Client: What surface does this antibody Fv cover on its target, a phage tail assembly protein from Acidaminococcus?

Target: MAKKELDTVQNSAAEVEENVVVLHKPLADGTDKLVLDFERINGRTLISCEKQARKLDPAITVLALSQVYQALVAGAATNLKYDEVLNLSGKDFTALCLKAQGFLLQ

Starting design: VH: EVQLVESGGGLVQPGGSLRLSCAASGFDIKYIYIHWVRQAPGKGLEWVARIEPEDGDTRYADSVKGRFTISADTSKNTAYLQMNSLRAEDTAVYYCAKSSVRQPSYGLSVWGQGTLVTVSS VL: DIQMTQSPSSLSASVGDRVTITCRASQDISEGSSKSLAWYQQKPGKAPKLLIYWASILQSGVPSRFSGSGSGTDFTLTISSLQPEDFATYYCQQDYSTPWTFGQGTKVEIK

Structure prediction before any mutation:
Amino acid sequence: MAKKELDTVQNSAAEVEENVVVLHKPLADGTDKLVLDFERINGRTLISCEKQARKLDPAITVLALSQVYQALVAGAATNLKYDEVLNLSGKDFTALCLKAQGFLLQ
Amino acid sequence: EVQLVESGGGLVQPGGSLRLSCAASGFDIKYIYIHWVRQAPGKGLEWVARIEPEDGDTRYADSVKGRFTISADTSKNTAYLQMNSLRAEDTAVYYCAKSSVRQPSYGLSVWGQGTLVTVSS
Amino acid sequence: DIQMTQSPSSLSASVGDRVTITCRASQDISEGSSKSLAWYQQKPGKAPKLLIYWASILQSGVPSRFSGSGSGTDFTLTISSLQPEDFATYYCQQDYSTPWTFGQGTKVEIK
């Protein structure tokens, strides 16, 4: 039962990009999808992002739930600077932050 | 609408020179790499050069190094390929194409229609 | 320079067939997490069109019957059910290091 259902779900694995955000508004360079490459994120990157996040928002209590931290981590995973992540549409910004939150809370 | 349009192709004698233009519309070239890719008649694709217009960083294929110069004018939203000391093997359709500076592994997402350069006597 | 070798050089297939094209890089192009391989389709008299980047990400507007896979040196483009409009030449391309290089192309002909 569970194995059969699992096999059915994975039938489009090559087409499913769980760490991809389709942008509502393309970037200035015409990019309309962002791949969140969490495999490039190591502990050094996470600590660097934390230092920046606490400078920007000293009131952070739960780091993984901070949108500032999530945006910095998403920026590192997509090769975007913090300001570039902030300039996304609200829908796209939220989608990126949710992907980063999922990574951080796994 | 995002477009690249090449112009300036034509017939030229060996040893001659030609300048190609790649006019961009619908986006600002300072945010992208502009590439030139050529295709000899009946042959495959050959990457020729690229430029990052914002800082002028350039890269060239060995087959054209020293003879071709890629440049950009961000105020005209246009890139150029100056081709000098042309040889018969430079005969090809020349495409310009763009890629993301920020996302360098996202491929050549927009291509122009191509302009034909014929080098013969 | 990184050489890209496609196989086969040409093939004939019927509408509805599953088509597989392979691309081999002369060295590993998956350093780190980035998969620096793209696939292009070119129809006669037209410019190439990006199909797939990052080895497996489908470009917007490309039909879902196209898929890409692979890492390291071996990459594959698959057309799950060949359509008449898929008659074209296909190129792989590495953007790992300059000079960027393309495979020699694979011509797909419909029987």
């Amino acid at each position: 039962m569970a194995k059969k259902e699992l096999d059915t779900v994975q039938n489009s694995a090559a087409e499913v990009e769980e760490n991809v955000v389709v942008l509502h508004k393309p970037l200035a360079d015409g990019t309309d999808k962002l791949v969140l490459d969490f495999e490039r994120i190591n502990g050094r990157t996470l600590i660097s992002c934390e230092k920046q996040a606490r400078k920007l928002d000293p009131a952070i209590t739960v780091l993984a739930l901070s949108q500032v931290y999530q945006a910095l981590v998403a920026g590192a995973a997509t090769n975007l600077k913090y300001d570039e992540v902030l300039n996304l549409s609200g829908k796209d910004f939220t989608a990126l932050c949710l992907k980063a939150q999922g990574f951080l809370l796994q | 609408e995002v477009q690249l349009v090449e112009s300036g192709g034509g017939l030229v004698q060996p040893g001659g020179s030609l300048r190609l233009s790649c006019a961009a519309s619908g986006f600002d070239i300072k945010y992208i790499y502009i590439h030139w890719v050529r295709q000899a008649p009946g042959k495959g694709l050959e990457w020729v050069a690229r430029i990052e217009p914002e800082d002028g960083d350039t890269r060239y294929a060995d087959s054209v190094k020293g003879r071709f110069t890629i440049s950009a004018d961000t105020s005209k939203n246009t890139a150029y390929l100056q081709m000098n000391s042309l040889r018969a093997e430079d005969t090809a359709v020349y495409y310009c194409a763009k890629s993301s500076v920020r996302q360098p592994s996202y491929g050549l997402s927009v291509w122009g229609q191509g302009t034909l350069v014929t080098v013969s006597s | 320079d990184i050489q890209m070798t496609q196989s086969p050089s040409s093939l004939s297939a019927s509408v509805g067939d599953r088509v597989t094209i392979t691309c081999r890089a002369s060295q590993d192009i998956s350093e780190g997490s980035s998969k620096s391989l793209a696939w292009y389709q070119q129809k006669p008299g037209k410019a190439p069109k990006l199909l797939i980047y990052w080895a497996s990400i489908l470009q917007s507007g490309v039909p879902s019957r196209f898929s890409g896979s692979g890492s390291g040196t071996d990459f594959t483009l698959t057309i799950s059910s060949l359509q008449p409009e898929d008659f074209a030449t296909y190129y792989c391309q590495q953007d790992y290091s300059t000079p960027w290089t393309f495979g020699q192309g694979t011509k797909v002909e419909i029987k």

Consultant: An acidic loop around Asp29, the strand through Val35, and a patch from Thr78 to Glu84. All structures and binding outcomes here are computed, with no experiment behind them. Numbering is sequential along each chain, and residues without a heavy-chain or light-chain label are the target's.

Client: Is a candidate with heavy-chain tyrosine 31 to aspartate and light-chain glycine 32 to phenylalanine predicted to bind more strongly?

Consultant: No, it appears far weaker, with no reliable pose. The tyrosine rests against Ala28 and Asp29, while the glycine has no steady contact. Neither swap can be singled out.

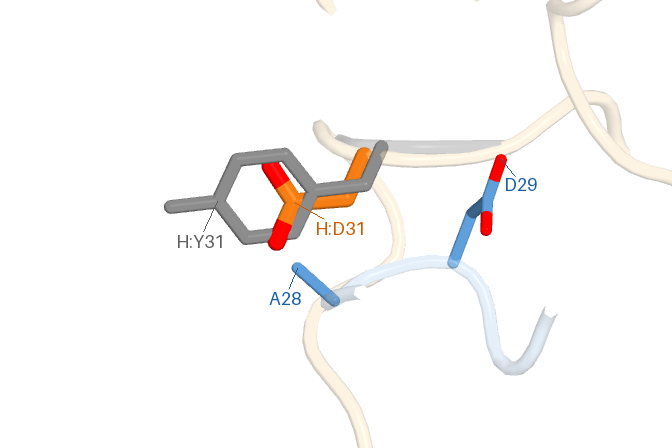
Heavy-chain tyrosine 31 (gray) to aspartate (orange), beside the target's Ala28 and Asp29 (blue). Throughout, dashed lines are the polar contacts of just the one model drawn; only those that persist from model to model count as bonds in the text.

Client: Would heavy-chain lysine 98 to serine and glutamine 103 to histidine impair recognition?

Consultant: Yes, severely, in the prediction. The original CDR-H3 residues hydrogen-bond to the backbones of Asp29 and Thr78 respectively. The replacements may lack the reach, and no convincing pose emerges.

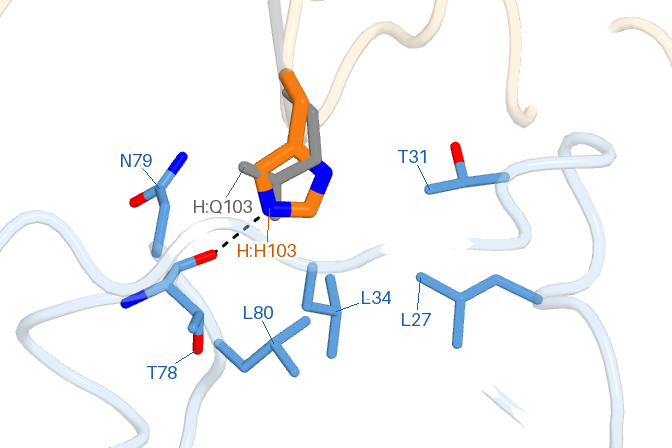
Heavy-chain glutamine 103 to histidine, near Leu34 and Thr78.

Client: Do heavy-chain tyrosine 106 to serine and light-chain serine 56 to threonine make it stickier?

Consultant: No, far less sticky, as modelled, and the pose is uncertain. The tyrosine covers Thr31 and Val35 and hydrogen-bonds to Val35's backbone, which serine is probably too small to reproduce. Light-chain Ser56 only grazes Glu17.

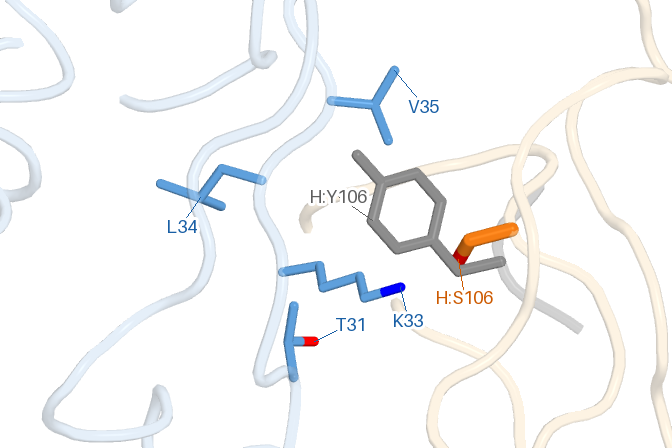
Heavy-chain tyrosine 106 to serine, near Thr31 and Val35.

Client: Do heavy-chain tyrosine 106 to leucine and serine 109 to alanine cost affinity?

Consultant: Yes, a large loss is predicted. Leucine merely brushes the strand, and heavy-chain Ser100 loses its bond to Asp29; new contacts elsewhere do not compensate. Heavy-chain position 109 has no steady contact either way, so hydrophobicity alone seems insufficient at heavy-chain 106.

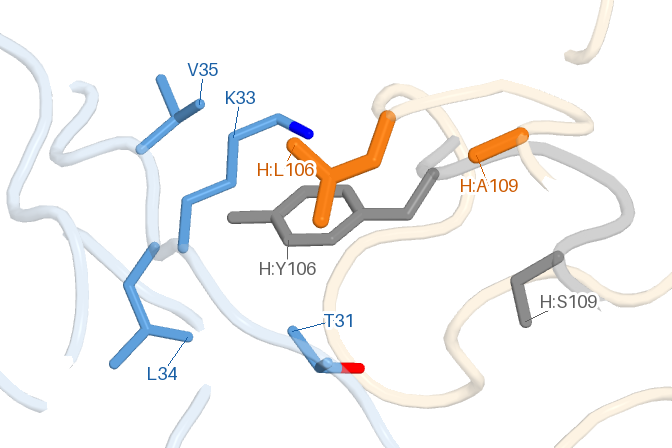
Heavy-chain tyrosine 106 to leucine and serine 109 to alanine, with Thr31 and Val35.

Client: Is binding worse after heavy-chain isoleucine 32 to histidine and light-chain tyrosine 53 to tryptophan?

Consultant: Yes, it is expected to be far worse, with no dependable pose. The isoleucine leans on Asp29, and the framework tyrosine skims Lys33. Either bulkier replacement might crowd the interface.

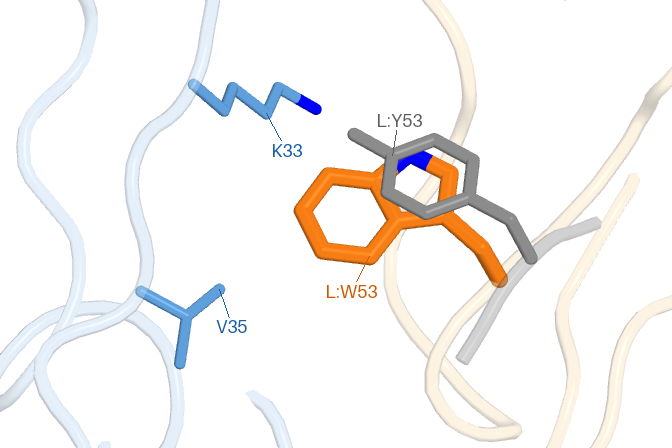
Light-chain tyrosine 53 to tryptophan, near Lys33 and Val35.

Client: Is heavy-chain tyrosine 31 to aspartate with heavy-chain leucine 108 to methionine predicted to strengthen binding?

Consultant: No, it appears much weaker and cannot be placed reliably. The leucine has no steady contact, so losing the ring against Ala28 and Asp29 may matter here.

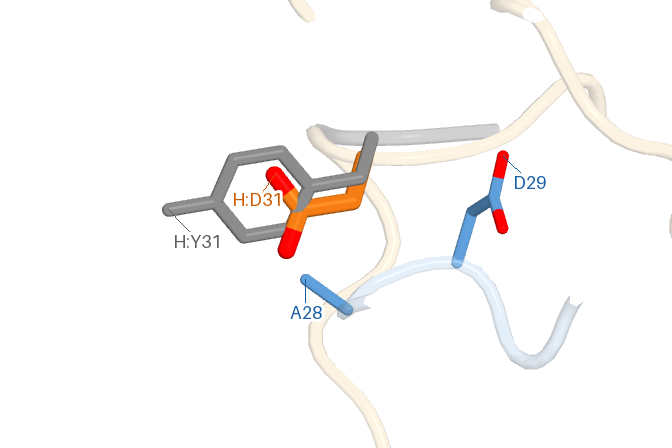
Heavy-chain tyrosine 31 to aspartate, overlaid on the earlier pose by Ala28 and Asp29.

Client: Would light-chain glycine 32 to phenylalanine and tyrosine 53 to phenylalanine impair recognition?

Consultant: No, predicted recognition improves, and this becomes the working design. Light-chain Phe53 now packs against Lys33; dropping the hydroxyl may let the ring settle along lysine's hydrocarbon stem. Light-chain Phe32 has no steady contact, though it could still contribute.

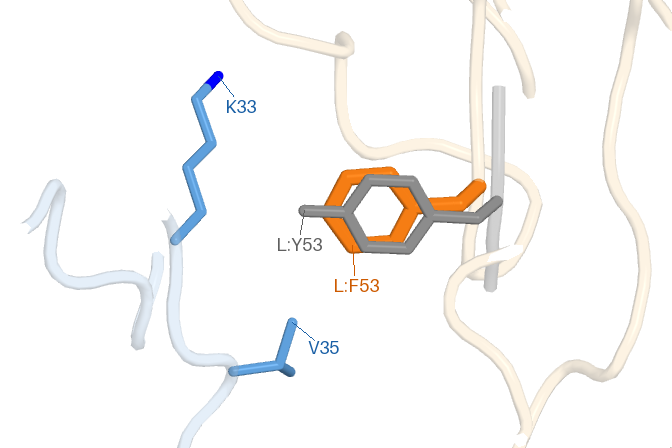
Light-chain tyrosine 53 to phenylalanine, near Lys33 and Val35.

Client: Do heavy-chain isoleucine 32 to lysine and arginine 102 to phenylalanine make that design stickier?

Consultant: No, far less sticky by prediction, with no trustworthy pose. The arginine hydrogen-bonds with Asn79 and, despite nearby Lys81, forms a salt bridge with Glu84, which phenylalanine cannot do. The isoleucine's packing on Asp29 is also at stake.

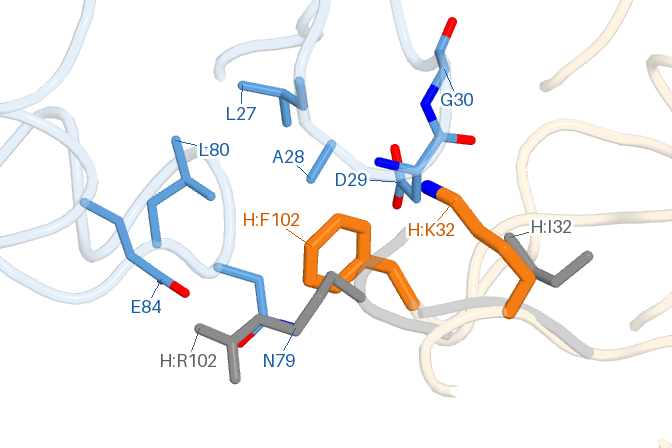
Heavy-chain arginine 102 to phenylalanine and isoleucine 32 to lysine, overlaid on the earlier pose by Asp29, Asn79 and Glu84.

Client: Is affinity lost with heavy-chain tyrosine 31 to lysine and light-chain phenylalanine 53 to glutamine?

Consultant: Yes, computed affinity drops sharply and the pose is unresolved. The rings against the Asp29 loop and Lys33 both go, and flexible polar replacements may pack poorly.

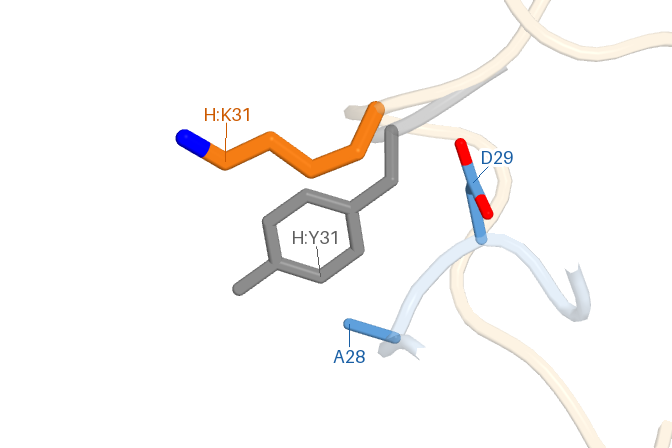
Heavy-chain tyrosine 31 to lysine, overlaid on the earlier pose by Ala28 and Asp29.

Client: Is binding worse after heavy-chain tyrosine 31 to glutamine and light-chain serine 60 to asparagine?

Consultant: Yes, it is modelled as worse. Asparagine keeps serine's bond to Asp32 and adds packing and a backbone bond there. Glutamine holds Ala28 but lets go of Asp29, which may outweigh those gains.

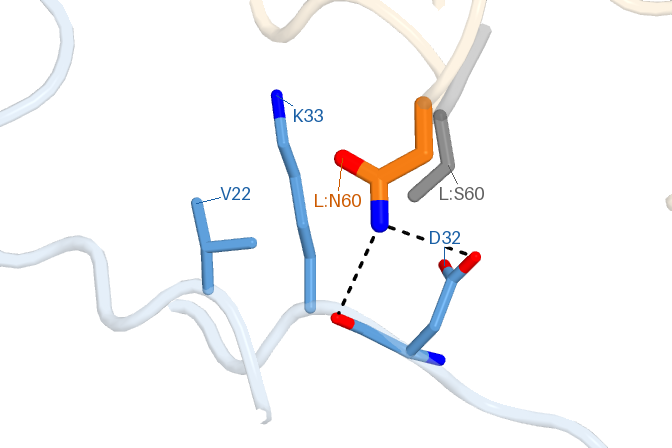
Light-chain serine 60 to asparagine, near Asp32 and Lys33, with the old binder overlaid on the new pose.

Client: Are heavy-chain tyrosine 31 to leucine and light-chain serine 33 to histidine predicted to strengthen binding?

Consultant: No, it appears comparable, so the working design stays. Leucine preserves the packing on Ala28 and Asp29, suggesting a ring is optional. Histidine trades serine's Asp37 bond and Glu39 contact for packing against Arg40.

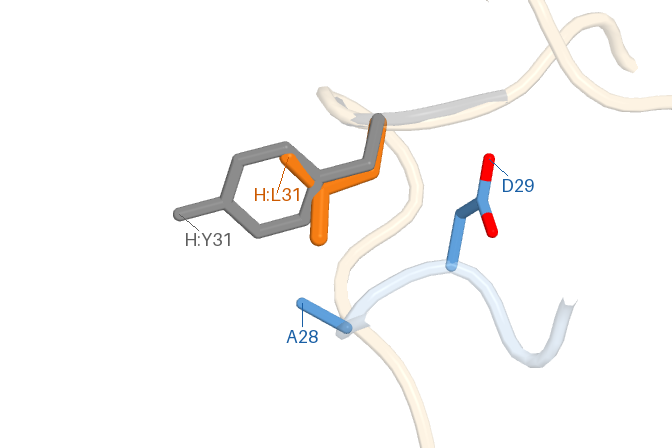
Heavy-chain tyrosine 31 to leucine, near Ala28 and Asp29, with the old binder overlaid on the new pose.

Client: Would heavy-chain tyrosine 31 to aspartate and light-chain serine 34 to arginine impair recognition?

Consultant: No, predicted recognition improves, and both swaps join the working design. Aspartate keeps only the Asp29 contact, and arginine, like serine, just grazes Asp37, though their opposite charges may help. Light-chain Ser33 gains packing and a backbone bond with Asp37, and heavy-chain Tyr106 adds a bond to Lys33's backbone. The aspartate also appears in two much weaker candidates, so its effect seems to depend on context.

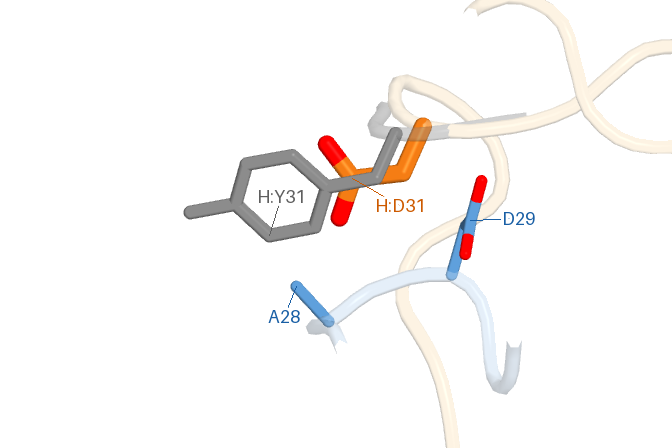
Heavy-chain tyrosine 31 to aspartate, near Ala28 and Asp29.

Client: Do light-chain phenylalanine 32 to tyrosine and serine 56 to threonine make it stickier?

Consultant: No, about equally sticky in the model, and neither is kept. The phenylalanine by now lies against Glu39 and Arg40, as does tyrosine. Serine and threonine both skim Val16, while light-chain Ile57 loses touch with Val20.

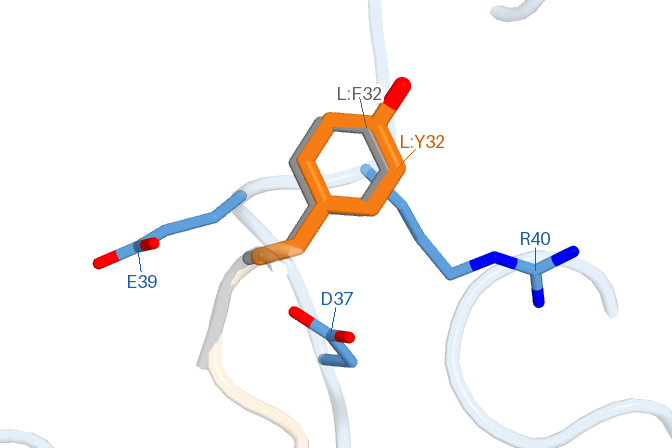
Light-chain phenylalanine 32 to tyrosine, near Glu39 and Arg40.

Client: Do heavy-chain tyrosine 106 to histidine and light-chain serine 60 to tyrosine cost affinity?

Consultant: Yes, predicted affinity falls. Histidine keeps the Lys33 backbone bond but loses the Val35 bond and the packing on Thr31 and Val35. The new tyrosine rests on Asp32 without serine's hydrogen bond. Either loss could matter.

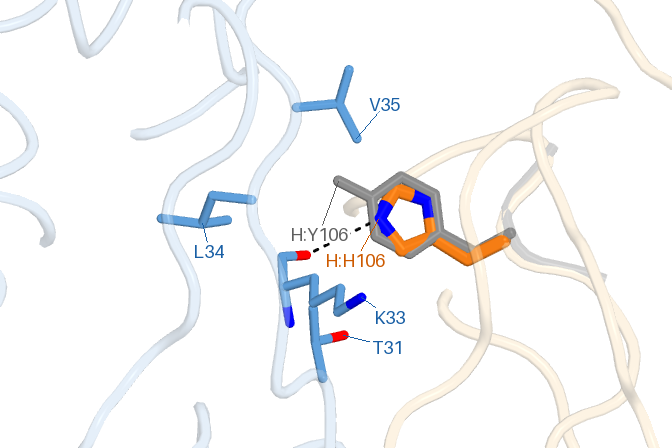
Heavy-chain tyrosine 106 to histidine, near Thr31, Lys33 and Val35.

Client: Is binding worse after heavy-chain aspartate 31 to alanine and light-chain arginine 34 to leucine?

Consultant: Yes, it is expected to be far worse. Alanine still meets Asp29 and leucine still grazes Asp37, so the contacts do not explain the drop.

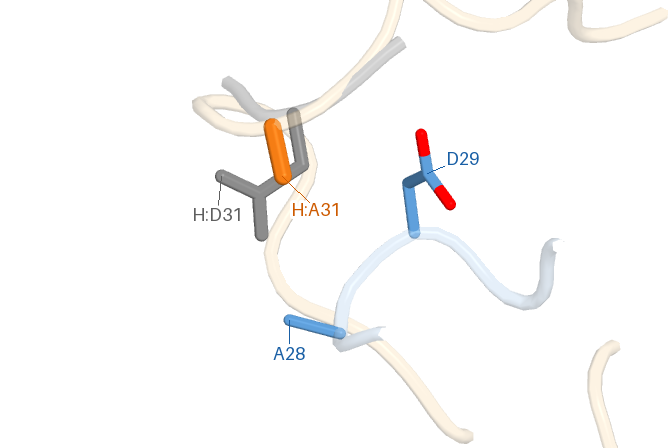
Heavy-chain aspartate 31 to alanine, near Ala28 and Asp29.

Client: Are heavy-chain phenylalanine 27 to tryptophan and light-chain lysine 35 to glutamate predicted to strengthen binding?

Consultant: No, it appears weaker. Tryptophan reaches Asp29 where phenylalanine only brushes Ala28, but heavy-chain Tyr106 loses its Lys33 bond, and light-chain Ser33 shifts its packing from Asp37 to Glu39. Light-chain position 35 has no steady contact either way, though glutamate may be repelled by this acidic surface.

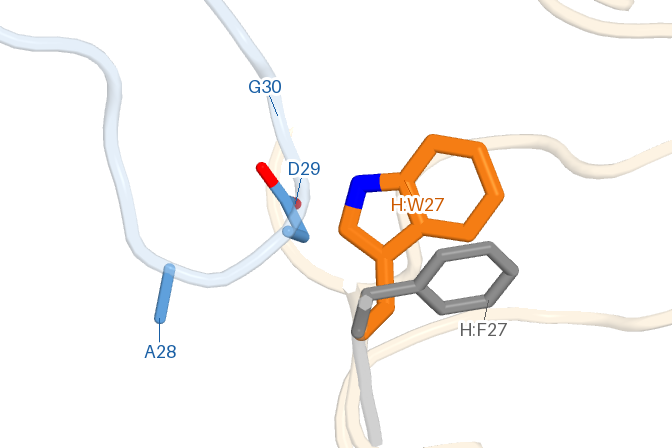
Heavy-chain phenylalanine 27 to tryptophan, near Ala28 and Asp29.

Client: Which design is best overall?

Consultant: The one carrying heavy-chain Asp31 with light-chain Phe32, Arg34 and Phe53. It is predicted to bind far better than the start, with a confidently modelled interface.

Final design: VH: EVQLVESGGGLVQPGGSLRLSCAASGFDIKDIYIHWVRQAPGKGLEWVARIEPEDGDTRYADSVKGRFTISADTSKNTAYLQMNSLRAEDTAVYYCAKSSVRQPSYGLSVWGQGTLVTVSS VL: DIQMTQSPSSLSASVGDRVTITCRASQDISEFSRKSLAWYQQKPGKAPKLLIFWASILQSGVPSRFSGSGSGTDFTLTISSLQPEDFATYYCQQDYSTPWTFGQGTKVEIK

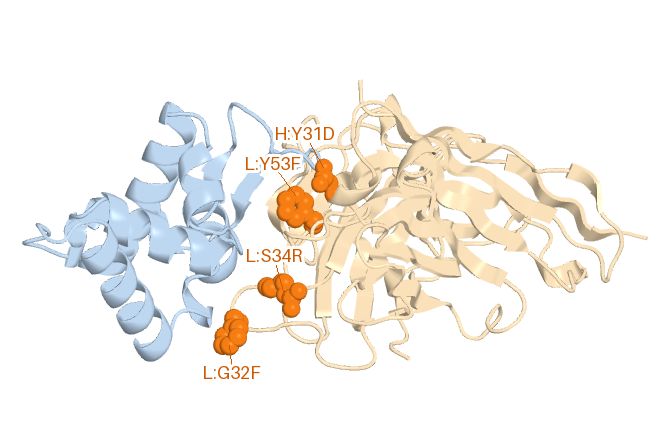
The final complex, target pale blue and binder pale orange, with side chains that differ from the start as orange spheres.

Client: What does this target want from a binder?

Consultant: The predictions favor heavy-chain Tyr106 to cover the strand and bond to its backbone, and heavy-chain Arg102 for Asn79 and Glu84. Heavy-chain Lys98, Ser100 and Gln103 supply polar groups for Asp29 and Thr78, while heavy-chain Ile32 packs against Asp29.

They also favor hydrophobic light-chain Phe53, Trp54 and Ile57 along Lys33 and Val35, an aromatic at light-chain 32 against Glu39 and Arg40, and small hydrogen-bonding serines at light-chain 33 and 60 for Asp37 and Asp32. Heavy-chain Asp31 and light-chain Arg34 are best kept together.

The predictions argue against shrinking heavy-chain Tyr106, stripping CDR-H3 of positive charges, putting tryptophan or glutamine at light-chain 53, or adding an acid at light-chain 35. Because the swaps come in pairs, each single-position preference remains an inference.